Nanobody design against a ribonuclease P protein

The target was the ribonuclease P protein component from Eubacteriales.

Target sequence: MAKTFSLKKANRLRKNRDFQIVYHRGRSQGSPLMALIARKSRYGYRVGFTCGKKVGNSVTRNRARRLMKENFRLMQGRIVGNWDMVFVGRAPIRDADFKAVGQSMEKLLLKAGIFK

Starting nanobody, numbered sequentially along the chain: QVQLAESGGGLVQAGGSLRLSCAASGRTSSLYFMGWFRQAPGKERDFVAGISLLIDKTYYADSVKGRFTITRDNYKNTLYLQMDSLKPEDTAVYYCKGAEMLPGGTGTRHVWGQGTLVTVSS

Predicted structure:
Amino acid sequence: MAKTFSLKKANRLRKNRDFQIVYHRGRSQGSPLMALIARKSRYGYRVGFTCGKKVGNSVTRNRARRLMKENFRLMQGRIVGNWDMVFVGRAPIRDADFKAVGQSMEKLLLKAGIFK
Amino acid sequence: QVQLAESGGGLVQAGGSLRLSCAASGRTSSLYFMGWFRQAPGKERDFVAGISLLIDKTYYADSVKGRFTITRDNYKNTLYLQMDSLKPEDTAVYYCKGAEMLPGGTGTRHVWGQGTLVTVSS
């Protein structure tokens, strides 16, 4: 993966408070591999990656989070506007490869109006 | 398509306890978030506690952490808020909120209950 597109700390959701705000105020876009919940923000974009327990054990969930994070890192240059985003891996993601995760992620970002 | 109905509000003395219920009906399988909010007179509606149904993770406002407990009965589709060690500052109308994914997986409907009054007297 190219080093020139690092996902900086400033662009990551980290605090539980920020996650719950996205959950209760955001809009969802669903796909078989993952869901995206997003809300407009005031300054730039921030992204979080999570999985439910149905995805698998900790090793499986960490792999899924890594696949989502790495795909987003490479796409982040296409973001238009200011957004707080949460990607939630769904059970079928356990069997998905890097390309499939990326294709699903791109479609969700287009549907949400975050990509143009 | 989802409806929410709160119950359990009332008058209680400081230091006391109260349990709120929020019954969800309709297309409840589409819910991905449920939570409690409160609004004191002249103030904005503030977050109290919530559950992400996607990952079964609970969230609490700092002001209630350690005193309030949010739980959900999946069988009854009912959200509970156990409120212990109540203070006069907890006096507010408490609202249940849900977020449901629309059919086809595109978009969200936000749903509120009617509210239930909690009064904590000193």
């Amino acid at each position: 993966m190219a080093k020139t597109f690092s996902l900086k700390k400033a662009n990551r959701l980290r605090k539980n408070r920020d996650f719950q705000i996205v959950y209760h105020r955001g809009r969802s876009q669903g796909s078989p591999l993952m869901a995206l919940i997003a809300r407009k923000s005031r300054y730039g974009y921030r992204v979080g990656f999570t999985c439910g327990k149905k995805v698998g054990n900790s090793v499986t969930r960490n792999r899924a989070r890594r696949l989502m994070k790495e795909n987003f890192r490479l796409m982040q240059g296409r973001i238009v506007g200011n957004w707080d985003m949460v990607f939630v891996g769904r059970a079928p993601i356990r069997d998905a490869d890097f390309k499939a995760v990326g294709q699903s992620m791109e479609k969700l970002l287009l549907k949400a109006g975050i990509f143009k | 398509q989802v409806q929410l109905a709160e119950s359990g509000g009332g008058l209680v003395q400081a230091g006391g306890s109260l349990r709120l219920s929020c019954a969800a009906s309709g297309r409840t399988s589409s819910l991905y978030f449920m939570g409690w909010f409160r609004q004191a007179p002249g103030k904005e509606r503030d977050f109290v506690a919530g559950i992400s149904l996607l990952i079964d993770k609970t969230y609490y406002a700092d002001s209630v952490k350690g005193r309030f407990t949010i739980t959900r009965d999946n069988y009854k589709n009912t959200l509970y808020l156990q409120m212990d060690s109540l203070k006069p500052e907890d006096t507010a109308v408490y609202y249940c909120k849900g977020a449901e994914m629309l059919p086809g997986g595109t978009g969200t409907r936000h749903v509120w209950g009617q509210g239930t009054l909690v009064t904590v007297s000193s």

All structures and all shifts in binding described here were computed, and none was checked by experiment.

Step 1. Tyr59→Ile, in the nanobody's CDR2, ranked far lower than the starting design. The tyrosine had lain against the target's helical residues Asn16, Phe19, Gln20 and Tyr23. With isoleucine, the complex could not be modelled reliably. A short, branched side chain probably could not cover the stretch of helix that the ring had spanned.

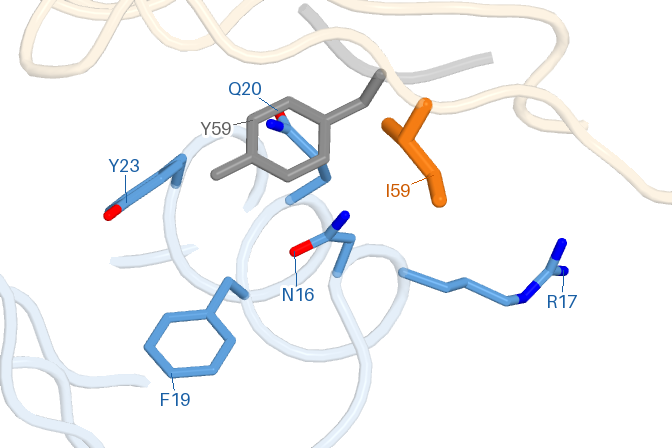
Tyr59→Ile beside target Asn16, Phe19, Gln20 and Tyr23, with the old side chain in gray, the new one in orange and target residues in blue. The close-ups each come from a single predicted structure, whose polar contacts are dashed; the text counts only contacts that most of the models share.

Step 2. Thr106→Ser, in CDR3, gave a predicted gain and became the incumbent. Threonine had hydrogen-bonded to target Lys111, whereas serine bonded to Gln29 on a target strand. Either the new partner or the removal of the methyl group could have helped; a smaller, unbranched residue may have sat more easily beside the strand.

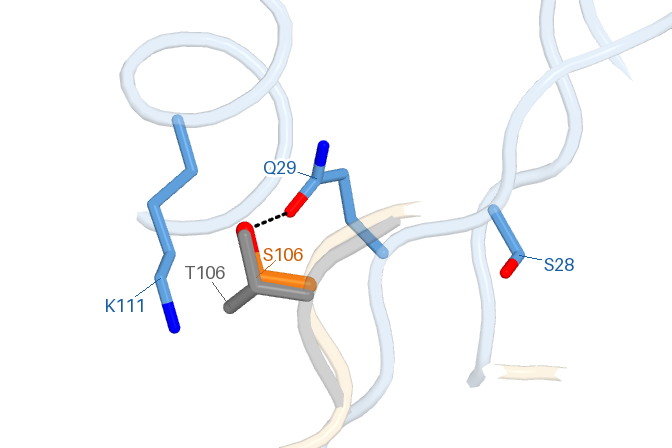
Thr106→Ser with target Ser28, Gln29 and Lys111.

Step 3. Ile55→Pro, in CDR2, made a much poorer predicted binder than the incumbent. Isoleucine had rested against target Thr50, Cys51 and Gly52, and proline no longer reached Gly52. Nanobody Leu54 also lost target Val88, and nanobody Tyr59 lost target Tyr23. New contacts to Tyr23, from the nanobody's Tyr32 and Leu54 backbone, did not compensate. Proline's constrained backbone probably reshaped the loop.

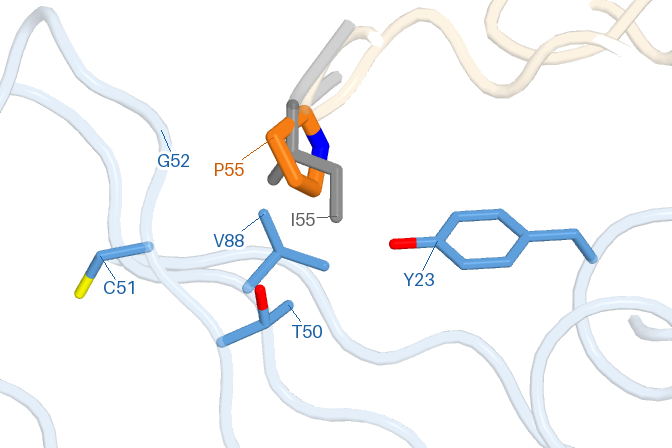
Ile55→Pro with target Tyr23, Thr50, Cys51, Gly52 and Val88.

Step 4. Leu54→Val, also in CDR2, brought a large predicted loss. Leucine had made a hydrophobic contact with Val88 on a target strand, and the valine variant yielded no dependable binding arrangement. Valine is also nonpolar, but it is shorter and branches next to the backbone, so reach and shape seemed to matter here.

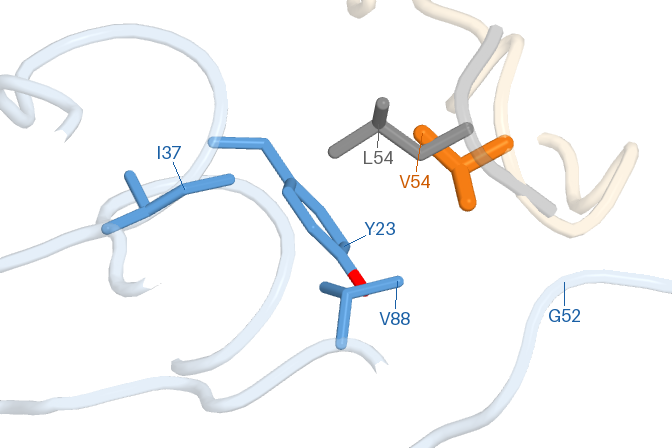
Leu54→Val with target Tyr23, Ile37, Gly52 and Val88.

Step 5. With Ser106→Gly in CDR3, predicted affinity was lower. Serine's hydrogen bond to target Gln29 disappeared, and glycine only grazed Ser28 and Gln29. This change removed the whole side chain and freed the backbone, so the cost need not have come from the missing bond. A floppier loop was a plausible cause.

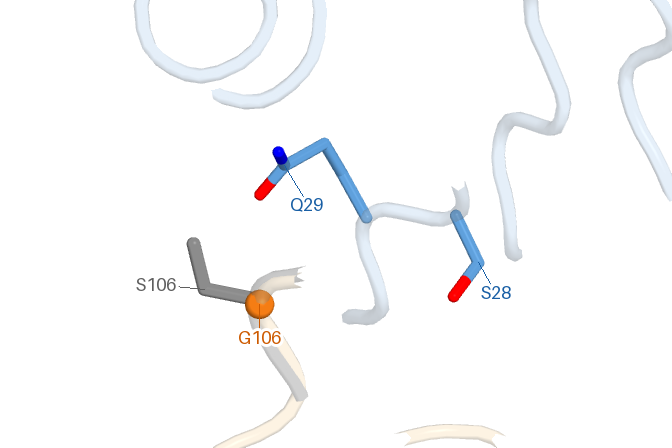
Ser106→Gly with target Ser28 and Gln29.

Step 6. His110→Tyr, in CDR3, ranked higher and became the incumbent. Histidine had hydrogen-bonded to the backbone of target His24 and Gly26 while leaning on Arg25. Tyrosine lay against both His24 and Arg25 and bonded to the backbone of Arg25 and Gly26. The longer side chain probably fitted better over the end of this helix, where exposed backbone groups offer hydrogen-bond partners.

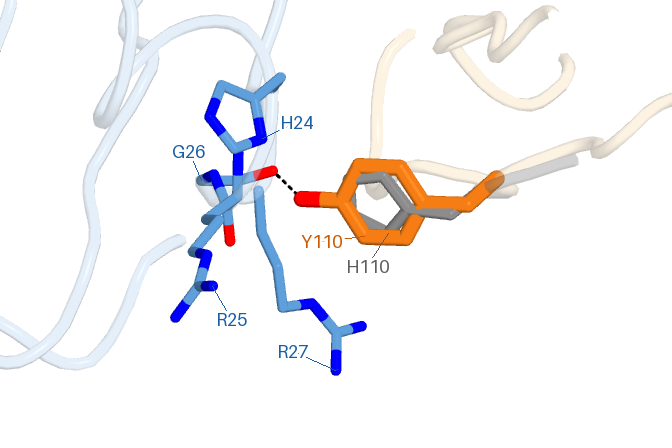
His110→Tyr with target His24, Arg25, Gly26 and Arg27.

Step 7. Gly105→Asn, in CDR3, left predicted affinity about level, and the incumbent stayed. The main-chain hydrogen bond to target Gly30 survived, and asparagine added some contact with the same residue. The position apparently worked through its backbone, with room for a side chain but no evident reward for this one.

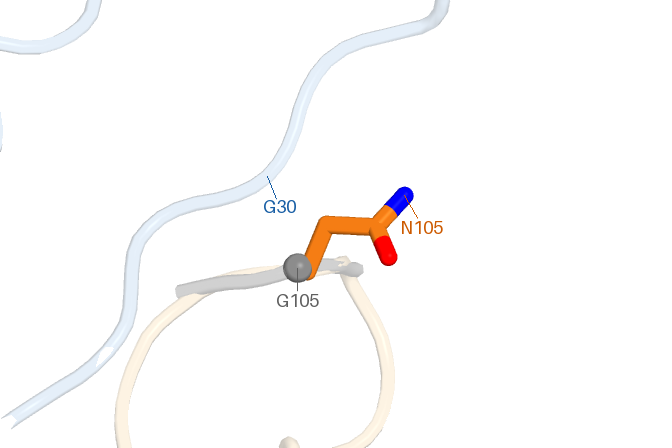
Gly105→Asn with target Gly30.

Step 8. Ser52→Met, in CDR2, produced a better predicted binder and was carried forward. Both residues touched target Tyr23, and nanobody Tyr110 now gained a hydrogen bond to the backbone of target His24. Methionine's flexible, nonpolar chain may have filled the space beside the Tyr23 ring more fully than serine, although that distant new bond could also have contributed.

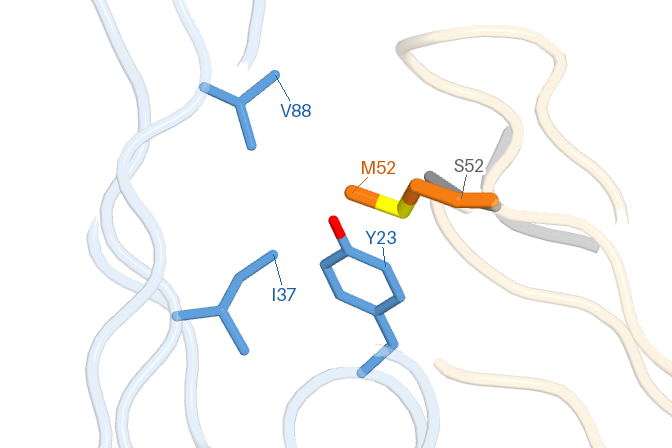
Ser52→Met with target Tyr23, Ile37 and Val88.

Step 9. Met52→Ile ranked far lower than the new incumbent. Isoleucine still touched target Tyr23, but nanobody Phe33 lost its contact with that ring, and nanobody Ser106 lost its bond to target Gln29. Hydrophobicity alone was therefore insufficient. A branch close to the CDR2 backbone may have pushed the surrounding interface out of position.

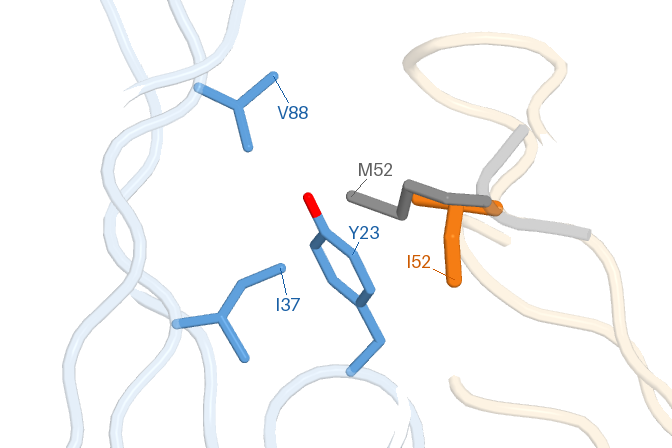
Met52→Ile with target Tyr23, Ile37 and Val88.

Step 10. Thr108→Ser, in CDR3, made no appreciable difference to the ranking and was not kept. Serine preserved the hydrogen bonds to both the backbone and side chain of target Ser28, though nanobody Tyr110 lost its bond to the target His24 backbone. The shared hydroxyl seemed to do the work, with threonine's methyl group dispensable.

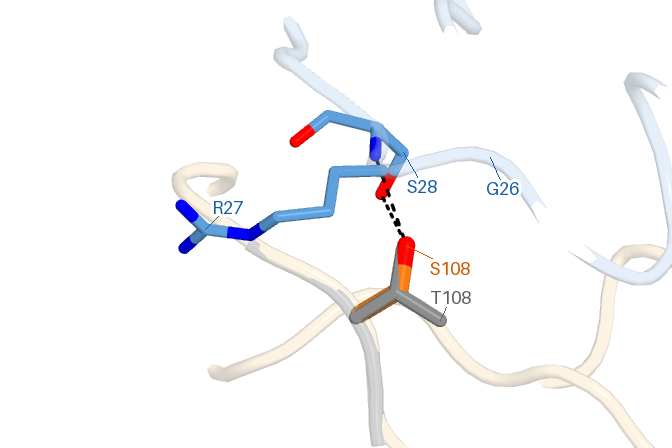
Thr108→Ser with target Gly26, Arg27 and Ser28.

Step 11. Ser106→Ala ranked about even with the incumbent, which retained serine. Like glycine, alanine could not hydrogen-bond to target Gln29 and only brushed Ser28 and Gln29. That bond was therefore unlikely to explain serine's advantage. Taken together, the variants suggested that this CDR3 position preferred a small side chain, with threonine too bulky and glycine too flexible.

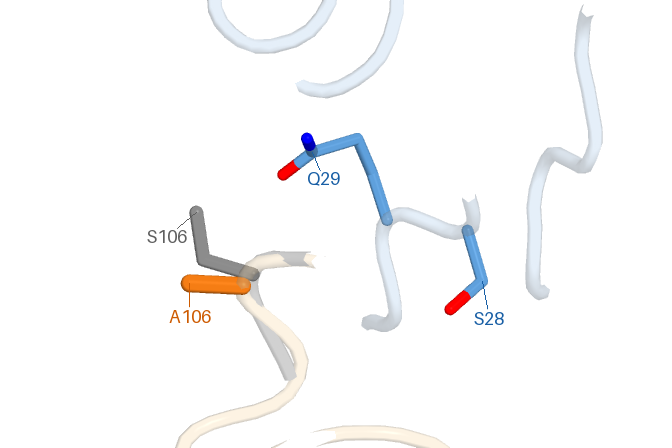
Ser106→Ala with target Ser28 and Gln29.

Step 12. After Tyr110→Lys, predicted affinity was essentially unchanged, and tyrosine stayed. Lysine kept the contact with target Arg25 and the bonds to the Arg25 and Gly26 backbone, but gave up tyrosine's interactions with His24. Nanobody Lys97 gained a hydrogen bond to target His24, perhaps offsetting this. A long chain with a donor at its tip could apparently replace the ring.

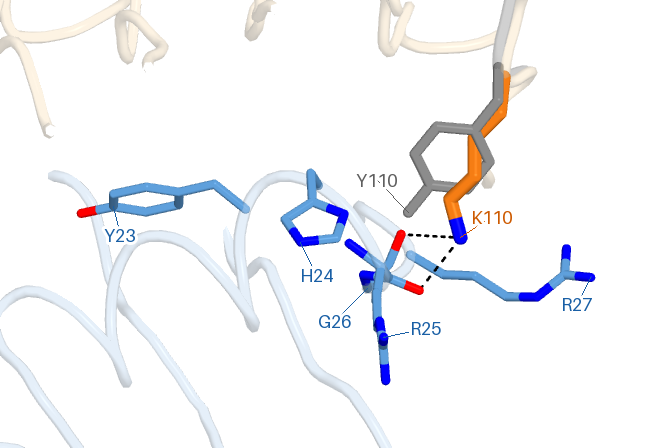
Tyr110→Lys with target His24, Arg25 and Gly26.

Step 13. Tyr110→Arg gave neither a predicted gain nor a loss, so the incumbent stood. Arginine lay along target Arg25 and bonded to the backbone of Arg25 and Gly26. It let go of target His24, with which nanobody Lys97 gained both packing and a hydrogen bond. Positive charge was again tolerated beside a target arginine, possibly because it was directed at backbone carbonyls.

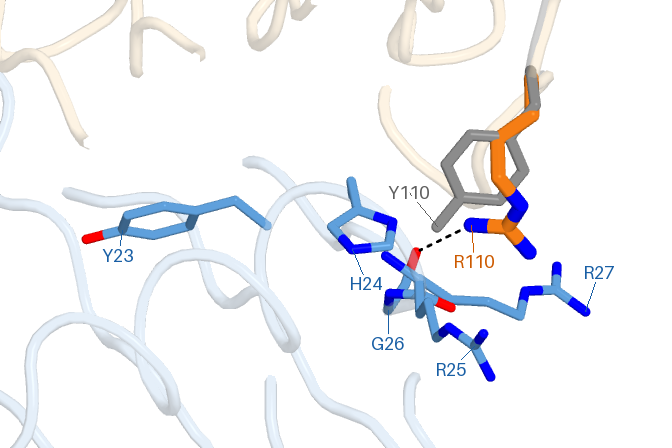
Tyr110→Arg with target His24, Arg25 and Gly26.

Step 14. Tyr110→Trp was a comparable predicted binder and did not replace the incumbent. Of tyrosine's bonds to the target backbone, tryptophan kept only the one to His24, while its broad ring spread over Arg25, Gly26 and Arg27. Wider surface contact may have made up for the lost bonds, suggesting that no particular bond was essential here.

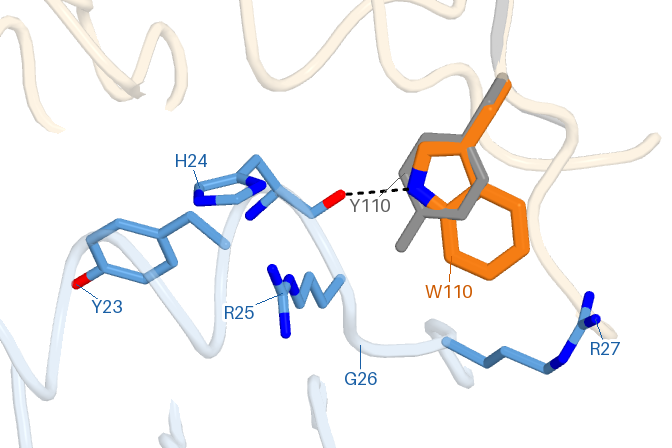
Tyr110→Trp with target His24, Arg25, Gly26 and Arg27.

Step 15. Tyr59→Gln, in CDR2, resulted in a predicted loss. Glutamine stayed against target Asn16 and Gln20 and hydrogen-bonded to Asn16, but abandoned Phe19 and Tyr23. The nanobody also gained a Thr58 backbone bond to target Asn16 and a Phe47 contact with target His24. These additions apparently could not replace tyrosine's packing against the target's aromatic rings.

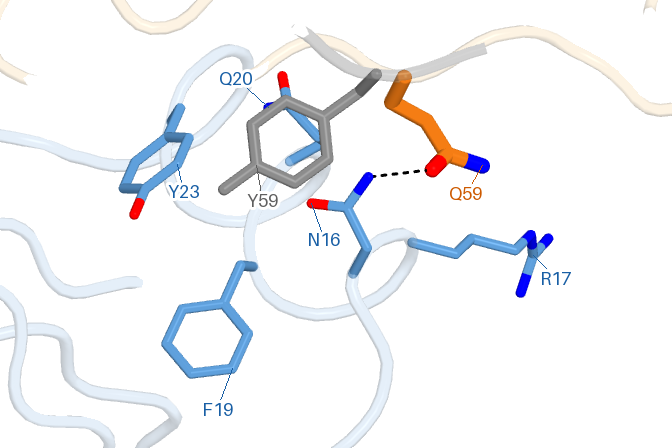
Tyr59→Gln with target Asn16, Phe19, Gln20 and Tyr23.

Step 16. With Tyr110→Ala, predicted affinity was far lower. Tyrosine had engaged target His24, Arg25 and Gly26, whereas alanine made no lasting contact with the target. The earlier tolerance at this CDR3 position thus seemed to depend on a side chain long enough to reach the helix end and able to hydrogen-bond there.

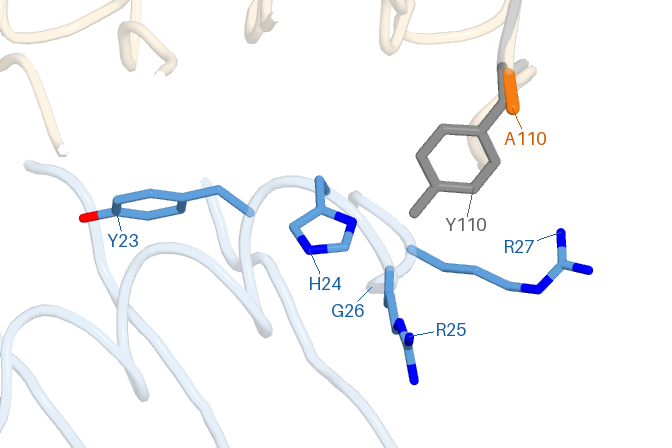
Tyr110→Ala with target His24, Arg25 and Gly26.

Step 17. Met52→Tyr, in CDR2, ranked far below the incumbent. Methionine had nestled against target Tyr23, but the tyrosine variant could not be placed on the target with confidence. There were no reliable contacts to explain the result, though a rigid ring may have been too large for the space.

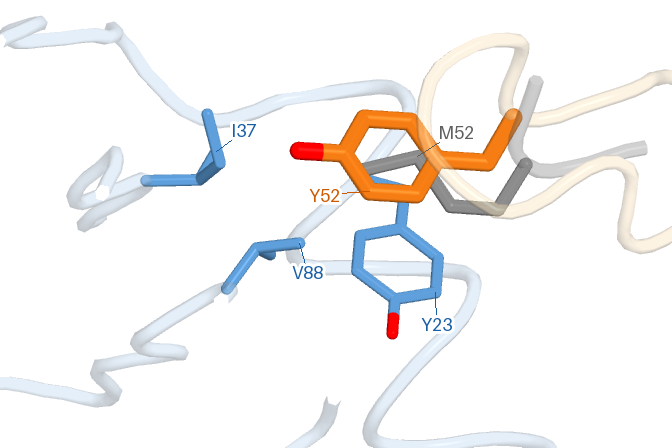
Met52→Tyr with target Tyr23, Ile37 and Val88.

Step 18. Met52→Phe led to a large predicted loss. Phenylalanine kept the contact with target Tyr23 and extended to Ile37 and Val88, so the contacts alone did not explain the drop. Considered alongside isoleucine and tyrosine, it suggested a confined site that accepted a slender chain but was strained by branches or rings.

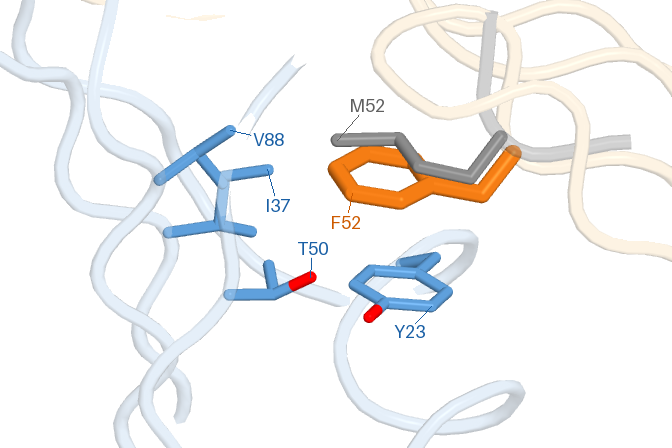
Met52→Phe with target Tyr23, Ile37, Thr50 and Val88.

The best design carried Ser52→Met, Thr106→Ser and His110→Tyr. It ranked far higher than the starting nanobody, and its interface was predicted with confidence.

Final sequence: QVQLAESGGGLVQAGGSLRLSCAASGRTSSLYFMGWFRQAPGKERDFVAGIMLLIDKTYYADSVKGRFTITRDNYKNTLYLQMDSLKPEDTAVYYCKGAEMLPGGSGTRYVWGQGTLVTVSS

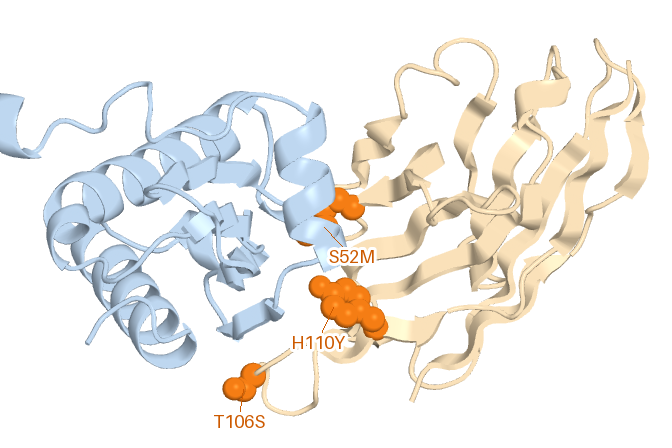
The whole final complex, with the target in pale blue, the nanobody in pale orange and side chains that differ from the start as orange spheres.

The predictions favored a binder that covered the target helix around Phe19, Gln20, Tyr23 and His24 with well-fitting aromatic and nonpolar side chains. CDR2 was especially sensitive to shape. It did best with tyrosine at 59 spanning the helix, flexible methionine at 52 beside target Tyr23, leucine at 54 reaching target Val88, and isoleucine at 55 against target Thr50 to Gly52. Nanobody Tyr32, Phe33, Phe37, Phe47, Lys97 and Met101 also contacted the target, but their importance was not tested.

In CDR3, the predictions favored a long side chain with a hydrogen-bond donor at 110, facing target His24 to Gly26; tyrosine, lysine, arginine and tryptophan served about equally. Along target Ser28 to Gly30, the modelled loop was held by backbone bonds from nanobody positions 105 and 107 and by a hydroxyl at 108, from either threonine or serine. Position 106 did best with serine or alanine.

The changes to avoid, by these predictions, were isoleucine or aromatic rings at 52, valine at 54, proline at 55, isoleucine or glutamine in place of the ring at 59, glycine or a return to threonine at 106, and trimming 110 to alanine. Extra contacts did not by themselves raise predicted affinity; the length and shape of each side chain appeared to matter more.